# Fitting a minibinder to a copper(I)-binding protein

The surface this binder covers, on a copper(I)-binding protein from Acetobacteraceae, consists of beta strands and adjoining loops bearing methionines, histidines and arginines. The binder is a helical protein of 71 residues that meets it mainly through its second and third helices.

Target sequence: MTPTRRALLALALLAPLPAFAHGATVGDIAVTQPWSRAAGANGTGAGFLTIRNGGSQPDRLLSAASPIARSVELHSHVREGDVMRMRPVEGIPLPPGATVTLQPGGLHVMLIGLKEPLSQGGEVPLTLRFERAGEVQVMLHVGAAGARGPMHH

Starting binder sequence: MSVEEILEELFPKVEEAAKTVETLDEINEAINKIFNKFKKESGLKDEDTLQYIDEELFGKMYYLMDEKKNQ

Computed backbone of the complex, before any changes:
């Protein structure tokens, strides 16, 4: 392995522990199954994950950020009759005990202005900011283009 | 035709529409027009593939709208 490739691997090994790669917890909020899919040609990527508020108080996902995108927005993709609509949302409410799943055809994270293409097998750092619980970082696992769910072996 | 080839064919249509759309309603209308024409002409029926294509068209549009705001 060349010195450049070893340096890149060393940087990857200095990344947050593997437990953060499969999800993370902050306060009463648990984030699980973070994933994405290969993207590049359109300049955007998508992020998907599940959020559980296991606490007794309401919370709200306010925003997200990633160093690999110019900006990150929270969006919904819903059918209204025979018409598909995609709209930004200002936040995602997390009532006590709720589980909210971000998935294709529904709520999702949109990574706008990708600095590099997302390649299958890669990872995307994503920081989530909750109104009550604070901030947490997860790694989106990048699946194949057109993936419908988390990568599965 | 692969999904990638389909998107390469459709993205230029999104680029053209992006020149004139300004509002969320206009964005949704433009993408639905492009998508529904493709669906009708291609005869593609696989719902998961259609949903992915639709999501990618919206993704391209939102990228272009963001790019315009930063110019």
């Amino acid at each position: 392995m060349t010195p450049t490739r070893r340096a890149l691997l060393a940087l990857a090994l200095l990344a947050p522990l593997p437990a953060f790669a499969h999800g993370a917890t902050v306060g009463d909020i648990a984030v699980t199954q973070p994933w994405s899919r290969a993207a590049g040609a359109n300049g955007t990527g998508a992020g998907f994950l599940t959020i559980r508020n296991g606490g007794s108080q309401p919370d709200r996902l306010l925003s997200a950020a990633s160093p690999i995108a110019r900006s990150v927005e929270l969006h919904s993709h819903v059918r209204e009759g025979d018409v598909m609509r995609m709209r930004p949302v200002e936040g995602i409410p997390l009532p006590p005990g709720a589980t909210v799943t971000l998935q294709p055809g529904g709520l999702h994270v949109m990574l706008i202005g990708l600095k590099e293409p997302l390649s299958q097998g890669g990872e995307v750092p994503l920081t989530l900011r909750f109104e009550r619980a604070g901030e947490v970082q997860v790694m989106l696992h990048v699946g194949a283009a057109g993936a419908r769910g988390p990568m599965h072996h | 035709m692969s999904v990638e080839e389909i998107l390469e064919e459709l993205f230029p249509k999104v680029e053209e529409a992006a020149k004139t759309v300004e509002t969320l309603d206009e964005i949704n209308e433009a993408i639905n027009k492009i998508f529904n024409k493709f669906k009708k002409e291609s005869g593609l029926k696989d719902e998961d593939t259609l949903q992915y294509i639709d999501e990618e068209l919206f993704g391209k549009m939102y990228y272009l709208m963001d790019e315009k705001k930063n110019q």

All structures are computed, and the effect of each substitution is inferred from a model's assessment of the interface, not measured. Each mutant is built from and compared with the reference, the best design so far.

## Asp66Phe and Asn70Gln

Near the end of helix 3, Asp66 forms a salt bridge with target Arg70 and touches Ile112, while Asn70 rests against the same arginine. Do Asp66Phe and Asn70Gln make this a weaker binder?

No, it is predicted to be much stronger, and this mutant becomes the reference. Phe66 lies against target Arg70, Ser71 and Ile112, while Gln70 has no lasting contact. A ring may suit this partly nonpolar patch better than a carboxylate, though neither substitution is tested alone.

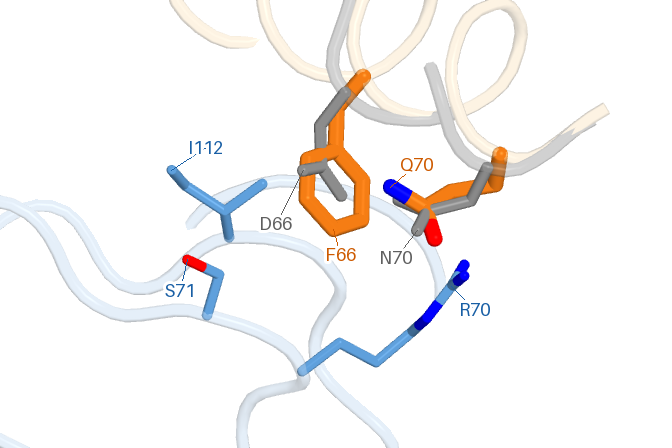
Asp66Phe and Asn70Gln, with old side chains in gray, new ones in orange, and target Arg70, Ser71 and Ile112 in blue. Here and below, any dashes link polar atoms that lie close in one sampled model; the text counts only contacts that most of the models share.

## Asn28Asp and Gly59Tyr

Asn28, in helix 2, touches target Arg85 and hydrogen-bonds to the Met86 backbone; Gly59, in helix 3, grazes target Thr44. With Asn28Asp and Gly59Tyr, would the complex be more or less stable?

More stable, the model predicts, and both are carried forward. Asp28 keeps the old contacts and adds salt bridges to target Arg85 and Arg87. Tyr59 reaches target Thr44, Ala46, Met86, His108 and Met110, and its backbone hydrogen-bonds to Thr44. Charge pairing, the filling of empty space, or both may be responsible.

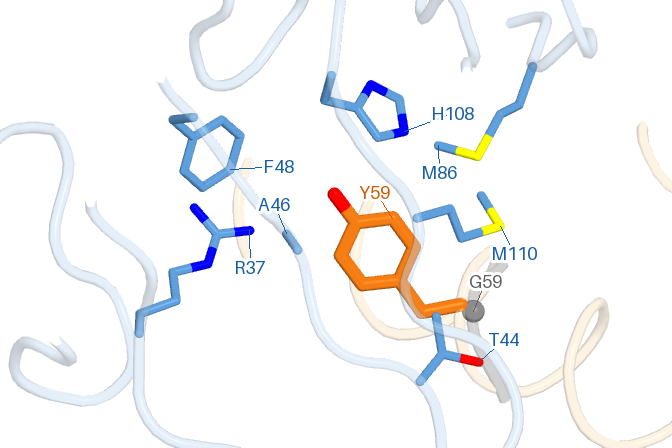
Gly59Tyr among target residues including Thr44, Ala46, Met86, His108 and Met110.

## Asp28Pro and Phe58Ile

Asp28 pairs with target Arg85 and Arg87, and Phe58, in helix 3, leans on target Met84 and Met86. Is binding enhanced by Asp28Pro with Phe58Ile?

No, predicted binding is greatly diminished, and the reference stays. The model cannot place this mutant reliably, so there are no contacts to interpret. Proline removes a charge and may distort helix 2, while isoleucine may cover the methionines poorly.

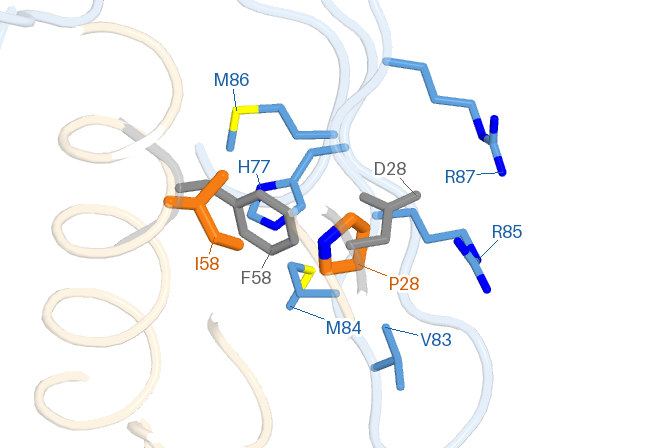
Asp28Pro and Phe58Ile beside target His77 and Val83 through Arg87.

## Asp54Trp

Asp54, in helix 3, hydrogen-bonds to target His77 and touches Met84. If we introduce Asp54Trp, should we expect the binder to improve?

No, expect no meaningful change; the aspartate stays. Trp54 spreads over target His77, Met84, Arg85 and Met86 without the hydrogen bond, so added packing may merely offset what is lost.

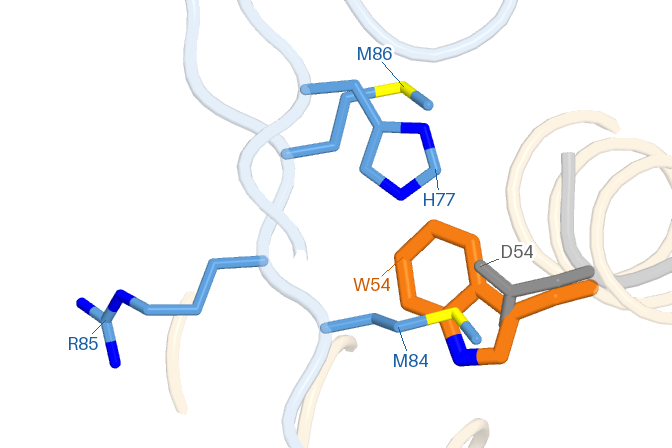
Asp54Trp with target His77, Met84, Arg85 and Met86.

## Phe66Tyr

Phe66 sits against target Arg70, Ser71 and Ile112. What is the binding verdict on Phe66Tyr?

Indifferent: no real change is predicted, and Phe66 remains. Tyrosine touches the same residues, although binder Glu67 loses its salt bridge to target Arg70. The hydroxyl appears to bring no net benefit.

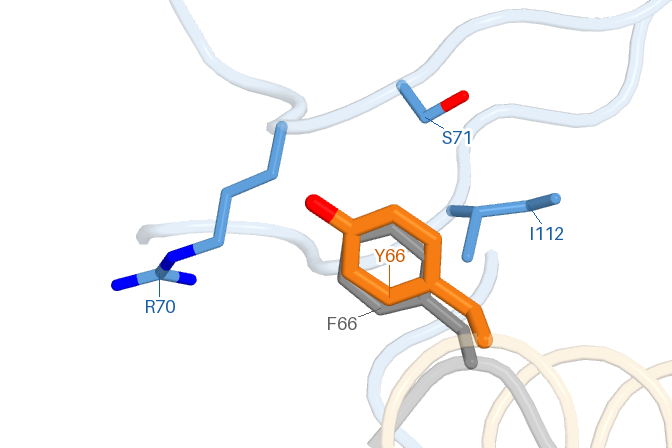
Phe66Tyr with target Arg70, Ser71 and Ile112.

## Glu56Gln and Tyr59Gly

Glu56, in helix 3, only brushes target Arg37, while Tyr59 fills the space by target Ala46, Met86 and Met110. Do Glu56Gln and Tyr59Gly make a weaker binder?

Yes, weaker by prediction, so neither is kept. Gln56 skims target Ala38, Ala39 and Thr44. Gly59 retains the backbone hydrogen bond to target Thr44 but none of the ring's packing. That loss is a plausible cause, though Gln56 may contribute.

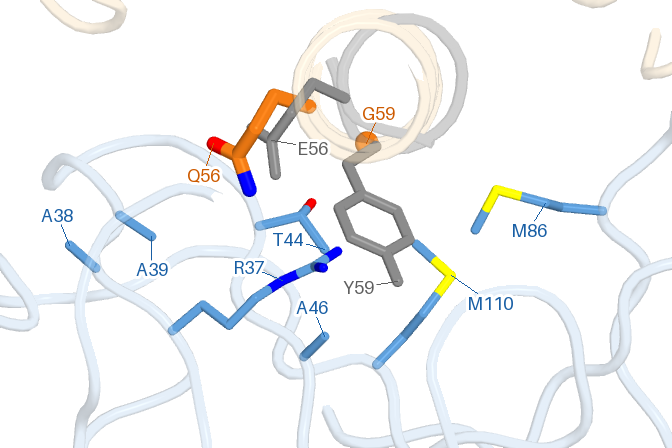
Tyr59Gly and Glu56Gln near target Arg37, Thr44, Ala46, Met86 and Met110.

## Asp48Glu and Tyr59Phe

Asp48, early in helix 3, touches target Arg148, and Tyr59 contacts the patch around target Ala46 and Met110. Would Asp48Glu and Tyr59Phe leave the complex more or less stable?

About equally stable in the model, and the reference is unchanged. Glu48 hardly reaches target Arg148, while Phe59 reproduces the tyrosine's contacts. This suggests that the hydroxyl at position 59 is dispensable.

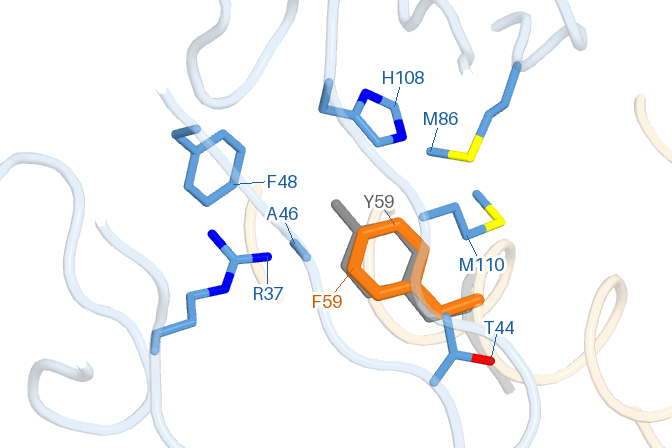
Tyr59Phe near target Thr44, Ala46, Met86, His108 and Met110.

## Asn32Trp and Tyr52Trp

Asn32, in helix 2, touches target Val83 and Met84 and hydrogen-bonds to the latter's backbone. Tyr52, in helix 3, meets target Arg37, Ala145 and Gly146. Is binding enhanced by Asn32Trp with Tyr52Trp?

No, computed binding is diminished, and both are dropped. Trp32 lies against target Asp82 and Val83 without the backbone bond, and Trp52 loses target Arg37. Binder Asp28 also loses its bond to the target backbone. The bulkier rings may disturb the fit, but their effects cannot be separated.

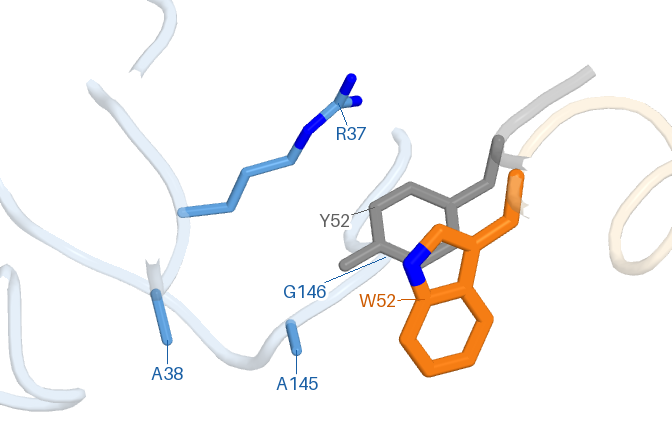
Tyr52Trp with target Arg37, Ala38, Ala145 and Gly146.

## Leu24Tyr

Leu24, early in helix 2, rests against target Arg87 and Pro88. Should we expect Leu24Tyr to improve the binder?

Yes, improvement is expected, and this mutant becomes the reference. Tyr24 has the same partners, so the contacts alone do not explain the gain. A flat ring may cover arginine and proline better than a branched chain does.

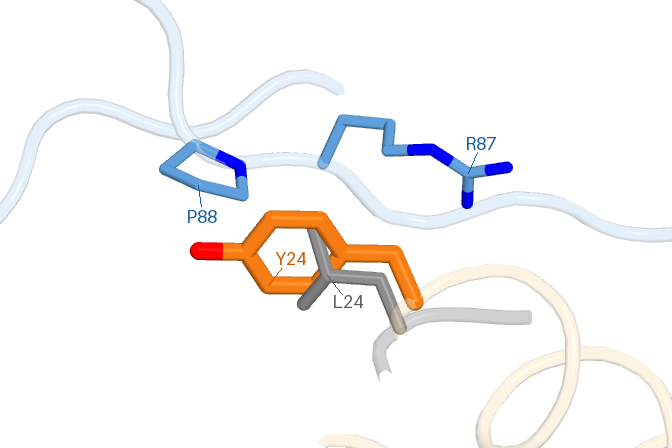
Leu24Tyr with target Arg87 and Pro88.

## Phe58Tyr

Phe58 lies along target Met84, Arg85 and Met86. What is the verdict on Phe58Tyr?

Indifferent: predicted binding hardly moves, and Phe58 stays. Tyr58 keeps that packing and adds a hydrogen bond to the backbone of target Met84. The bond may only repay the cost of taking the hydroxyl out of water.

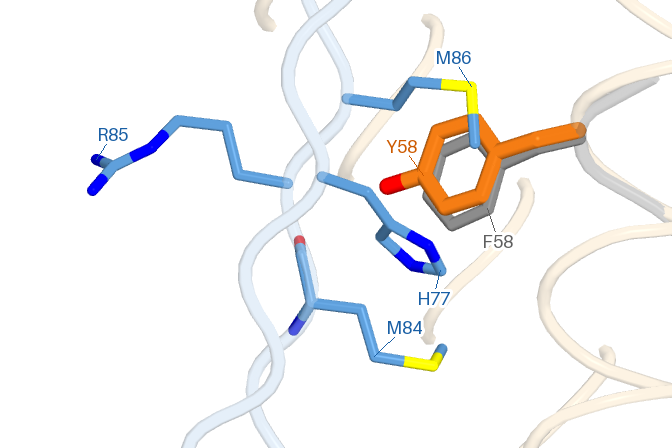
Phe58Tyr with target His77, Met84, Arg85 and Met86.

## Asn32Ala and Phe66Ile

Asn32 bonds to the backbone of target Met84, and Phe66 covers target Arg70, Ser71 and Ile112. Do Asn32Ala and Phe66Ile weaken the binder?

Yes, it is predicted to be far weaker, and the reference stands. Ala32 makes no persistent contact, Ile66 just grazes target Ile112, and binder Asp28 and Asp54 lose their hydrogen bonds. Both smaller side chains seem to fall short of the surface, and either could drive the decline.

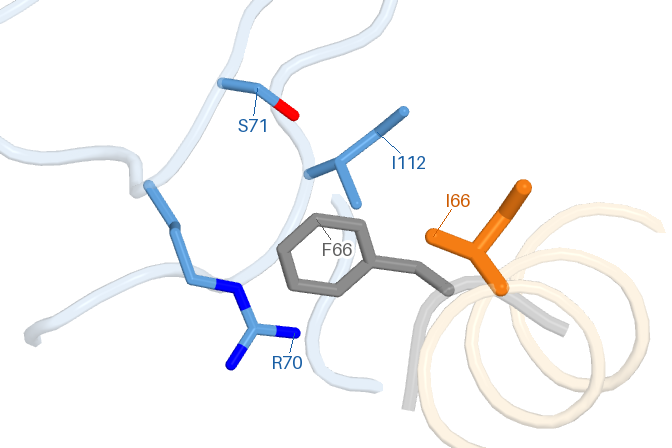
Phe66Ile with target Arg70, Ser71 and Ile112.

## Thr49Ala and Asp54Ile

Thr49, in helix 3, has no regular partner on the target, whereas Asp54 bonds to target His77 and touches Met84. With Thr49Ala and Asp54Ile, would the complex be more or less stable?

Its modelled stability is about the same, and neither is adopted. Ala49 likewise finds no partner, and Ile54 keeps only target Met84. As with Asp54Trp, the bond to the histidine appears expendable.

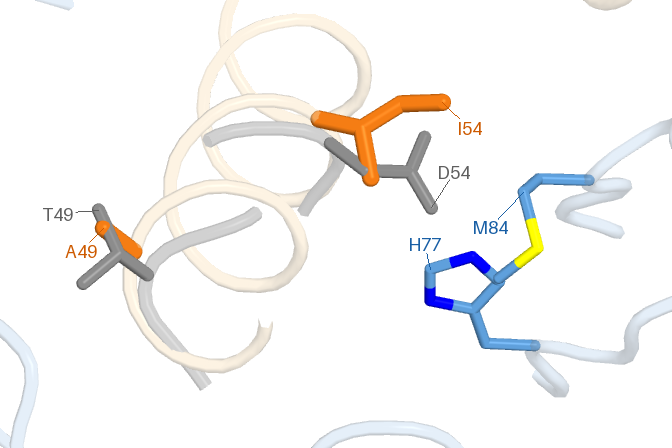
Asp54Ile and Thr49Ala, shown with target His77 and Met84.

## Glu56Tyr and Tyr59Phe

Glu56 lightly touches target Arg37, and Tyr59 nestles by target Ala46, Met86 and Met110. Is binding enhanced by Glu56Tyr with Tyr59Phe?

No, it is diminished in the prediction, and the pair is discarded. Tyr56 presses against target Arg37, while Phe59 preserves the old contacts. Since Tyr59Phe is tolerated alongside Asp48Glu, suspicion falls on position 56. The contacts show no clear cause, though losing a negative charge near an arginine could matter.

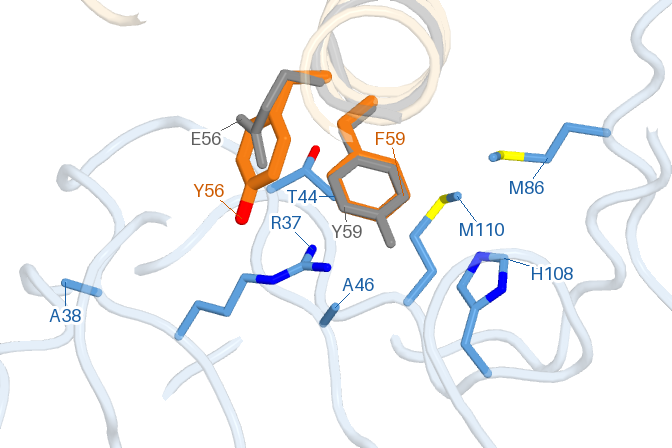
Tyr59Phe and Glu56Tyr near target Arg37, Thr44, Ala46, Met86 and Met110.

## Asp28Leu

In the current reference, Asp28 touches target Arg85, bonds to the Met86 backbone and forms a salt bridge with Arg87. If we introduce Asp28Leu, should we expect improvement?

No, expect a steep decline; Asp28 stays. Leu28 makes only glancing contact with target Met86, and binder Asp54 and Glu55 also lose interactions. Leucine is similar in shape to aspartate but has no charge or side-chain hydrogen bonding, which likely explains the result.

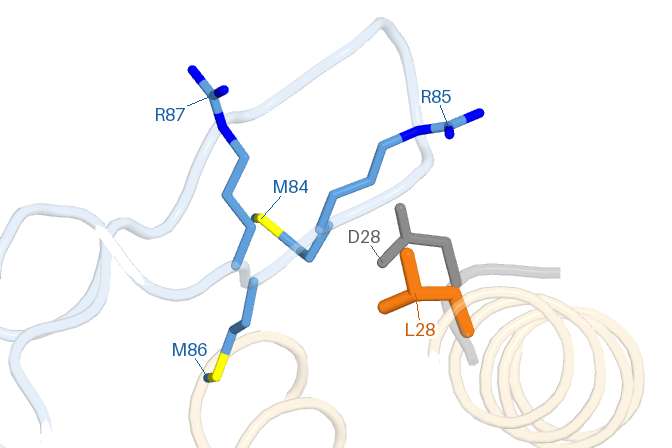
Asp28Leu with target Met84, Arg85, Met86 and Arg87.

## Glu55Asp

Glu55, in helix 3, forms salt bridges with target Arg37 and Arg148, touches Pro104 and hydrogen-bonds to the Gly105 backbone. What is the binding verdict on Glu55Asp?

Unfavorable: weaker binding is predicted, so Glu55 remains. Asp55 keeps target Arg37 and gains a hydrogen bond to His77, but loses Arg148, Pro104 and Gly105. With the charge unchanged, shorter reach is the probable cause.

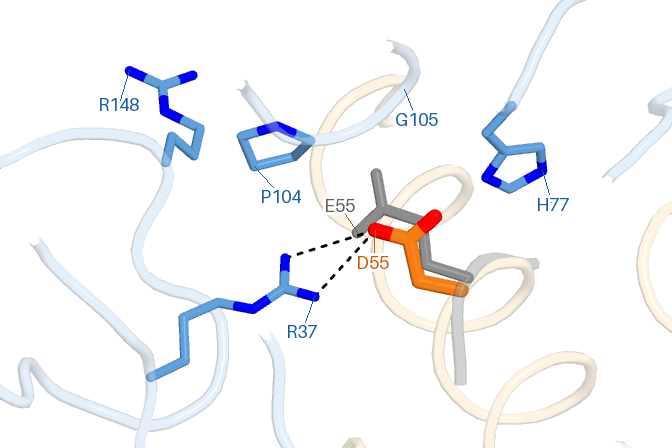
Glu55Asp with target Arg37, His77, Pro104, Gly105 and Arg148.

## Asp28Met and Asp54Leu

Asp28 engages target Arg85, Met86 and Arg87, while Asp54 meets target His77 and Met84. Do Asp28Met and Asp54Leu make a weaker binder?

Yes, the model predicts a weaker one, and neither is kept. Met28 lies along the same target residues without the salt bridge or hydrogen bond, and Leu54 touches only target Met84. Position 54 tolerates other nonpolar residues, so the loss of Asp28 is the likelier cause.

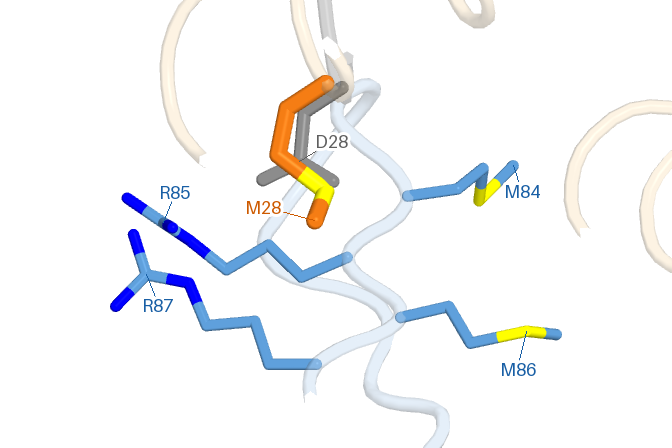
Asp28Met with target Met84, Arg85, Met86 and Arg87.

## The resulting design and what the target wants

The best design is the reference established by Leu24Tyr, which also carries Asn28Asp, Gly59Tyr, Asp66Phe and Asn70Gln. It is predicted to bind far better than the starting binder.

Final binder sequence: MSVEEILEELFPKVEEAAKTVETYDEIDEAINKIFNKFKKESGLKDEDTLQYIDEELFYKMYYLMFEKKQQ

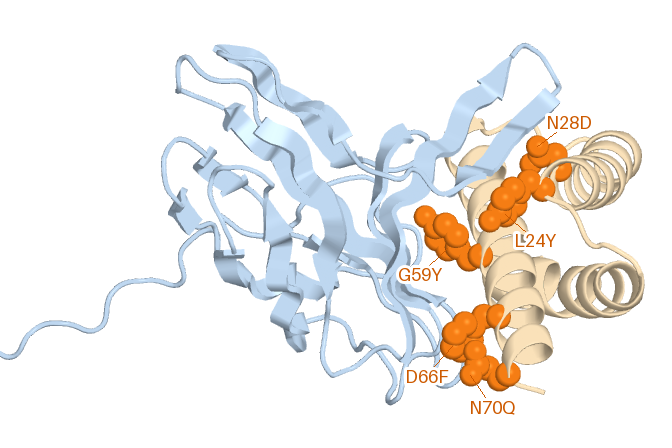
The whole final complex, with the target in pale blue, the binder in pale orange and side chains that differ from the start as orange spheres.

On helix 2, the predictions favor aspartate at position 28, pairing with target Arg87 and bonding to the Met86 backbone, and tyrosine at 24, against target Arg87 and Pro88. Asparagine at 32, bonded to the same target strand, also seems preferred, although that evidence comes from paired substitutions.

On helix 3, they favor glutamate at 55, long enough to reach target Arg37, Arg148 and Gly105. Paired substitutions also point to aromatic rings at 59, by target Met86 and Met110, and at 66, by target Ile112. Phenylalanine and tyrosine appear about equivalent at 58, 59 and 66, and position 54 accepts quite different side chains without gain. Binder Tyr62 and Tyr63 also line the interface but are untested.

The predictions argue against a nonpolar residue at 28 or a shorter acid at 55 and, less directly, against replacing Asn32 or Glu56 or removing the rings at 58, 59 and 66. Extra bulk or an additional hydrogen bond does not by itself ensure stronger predicted binding.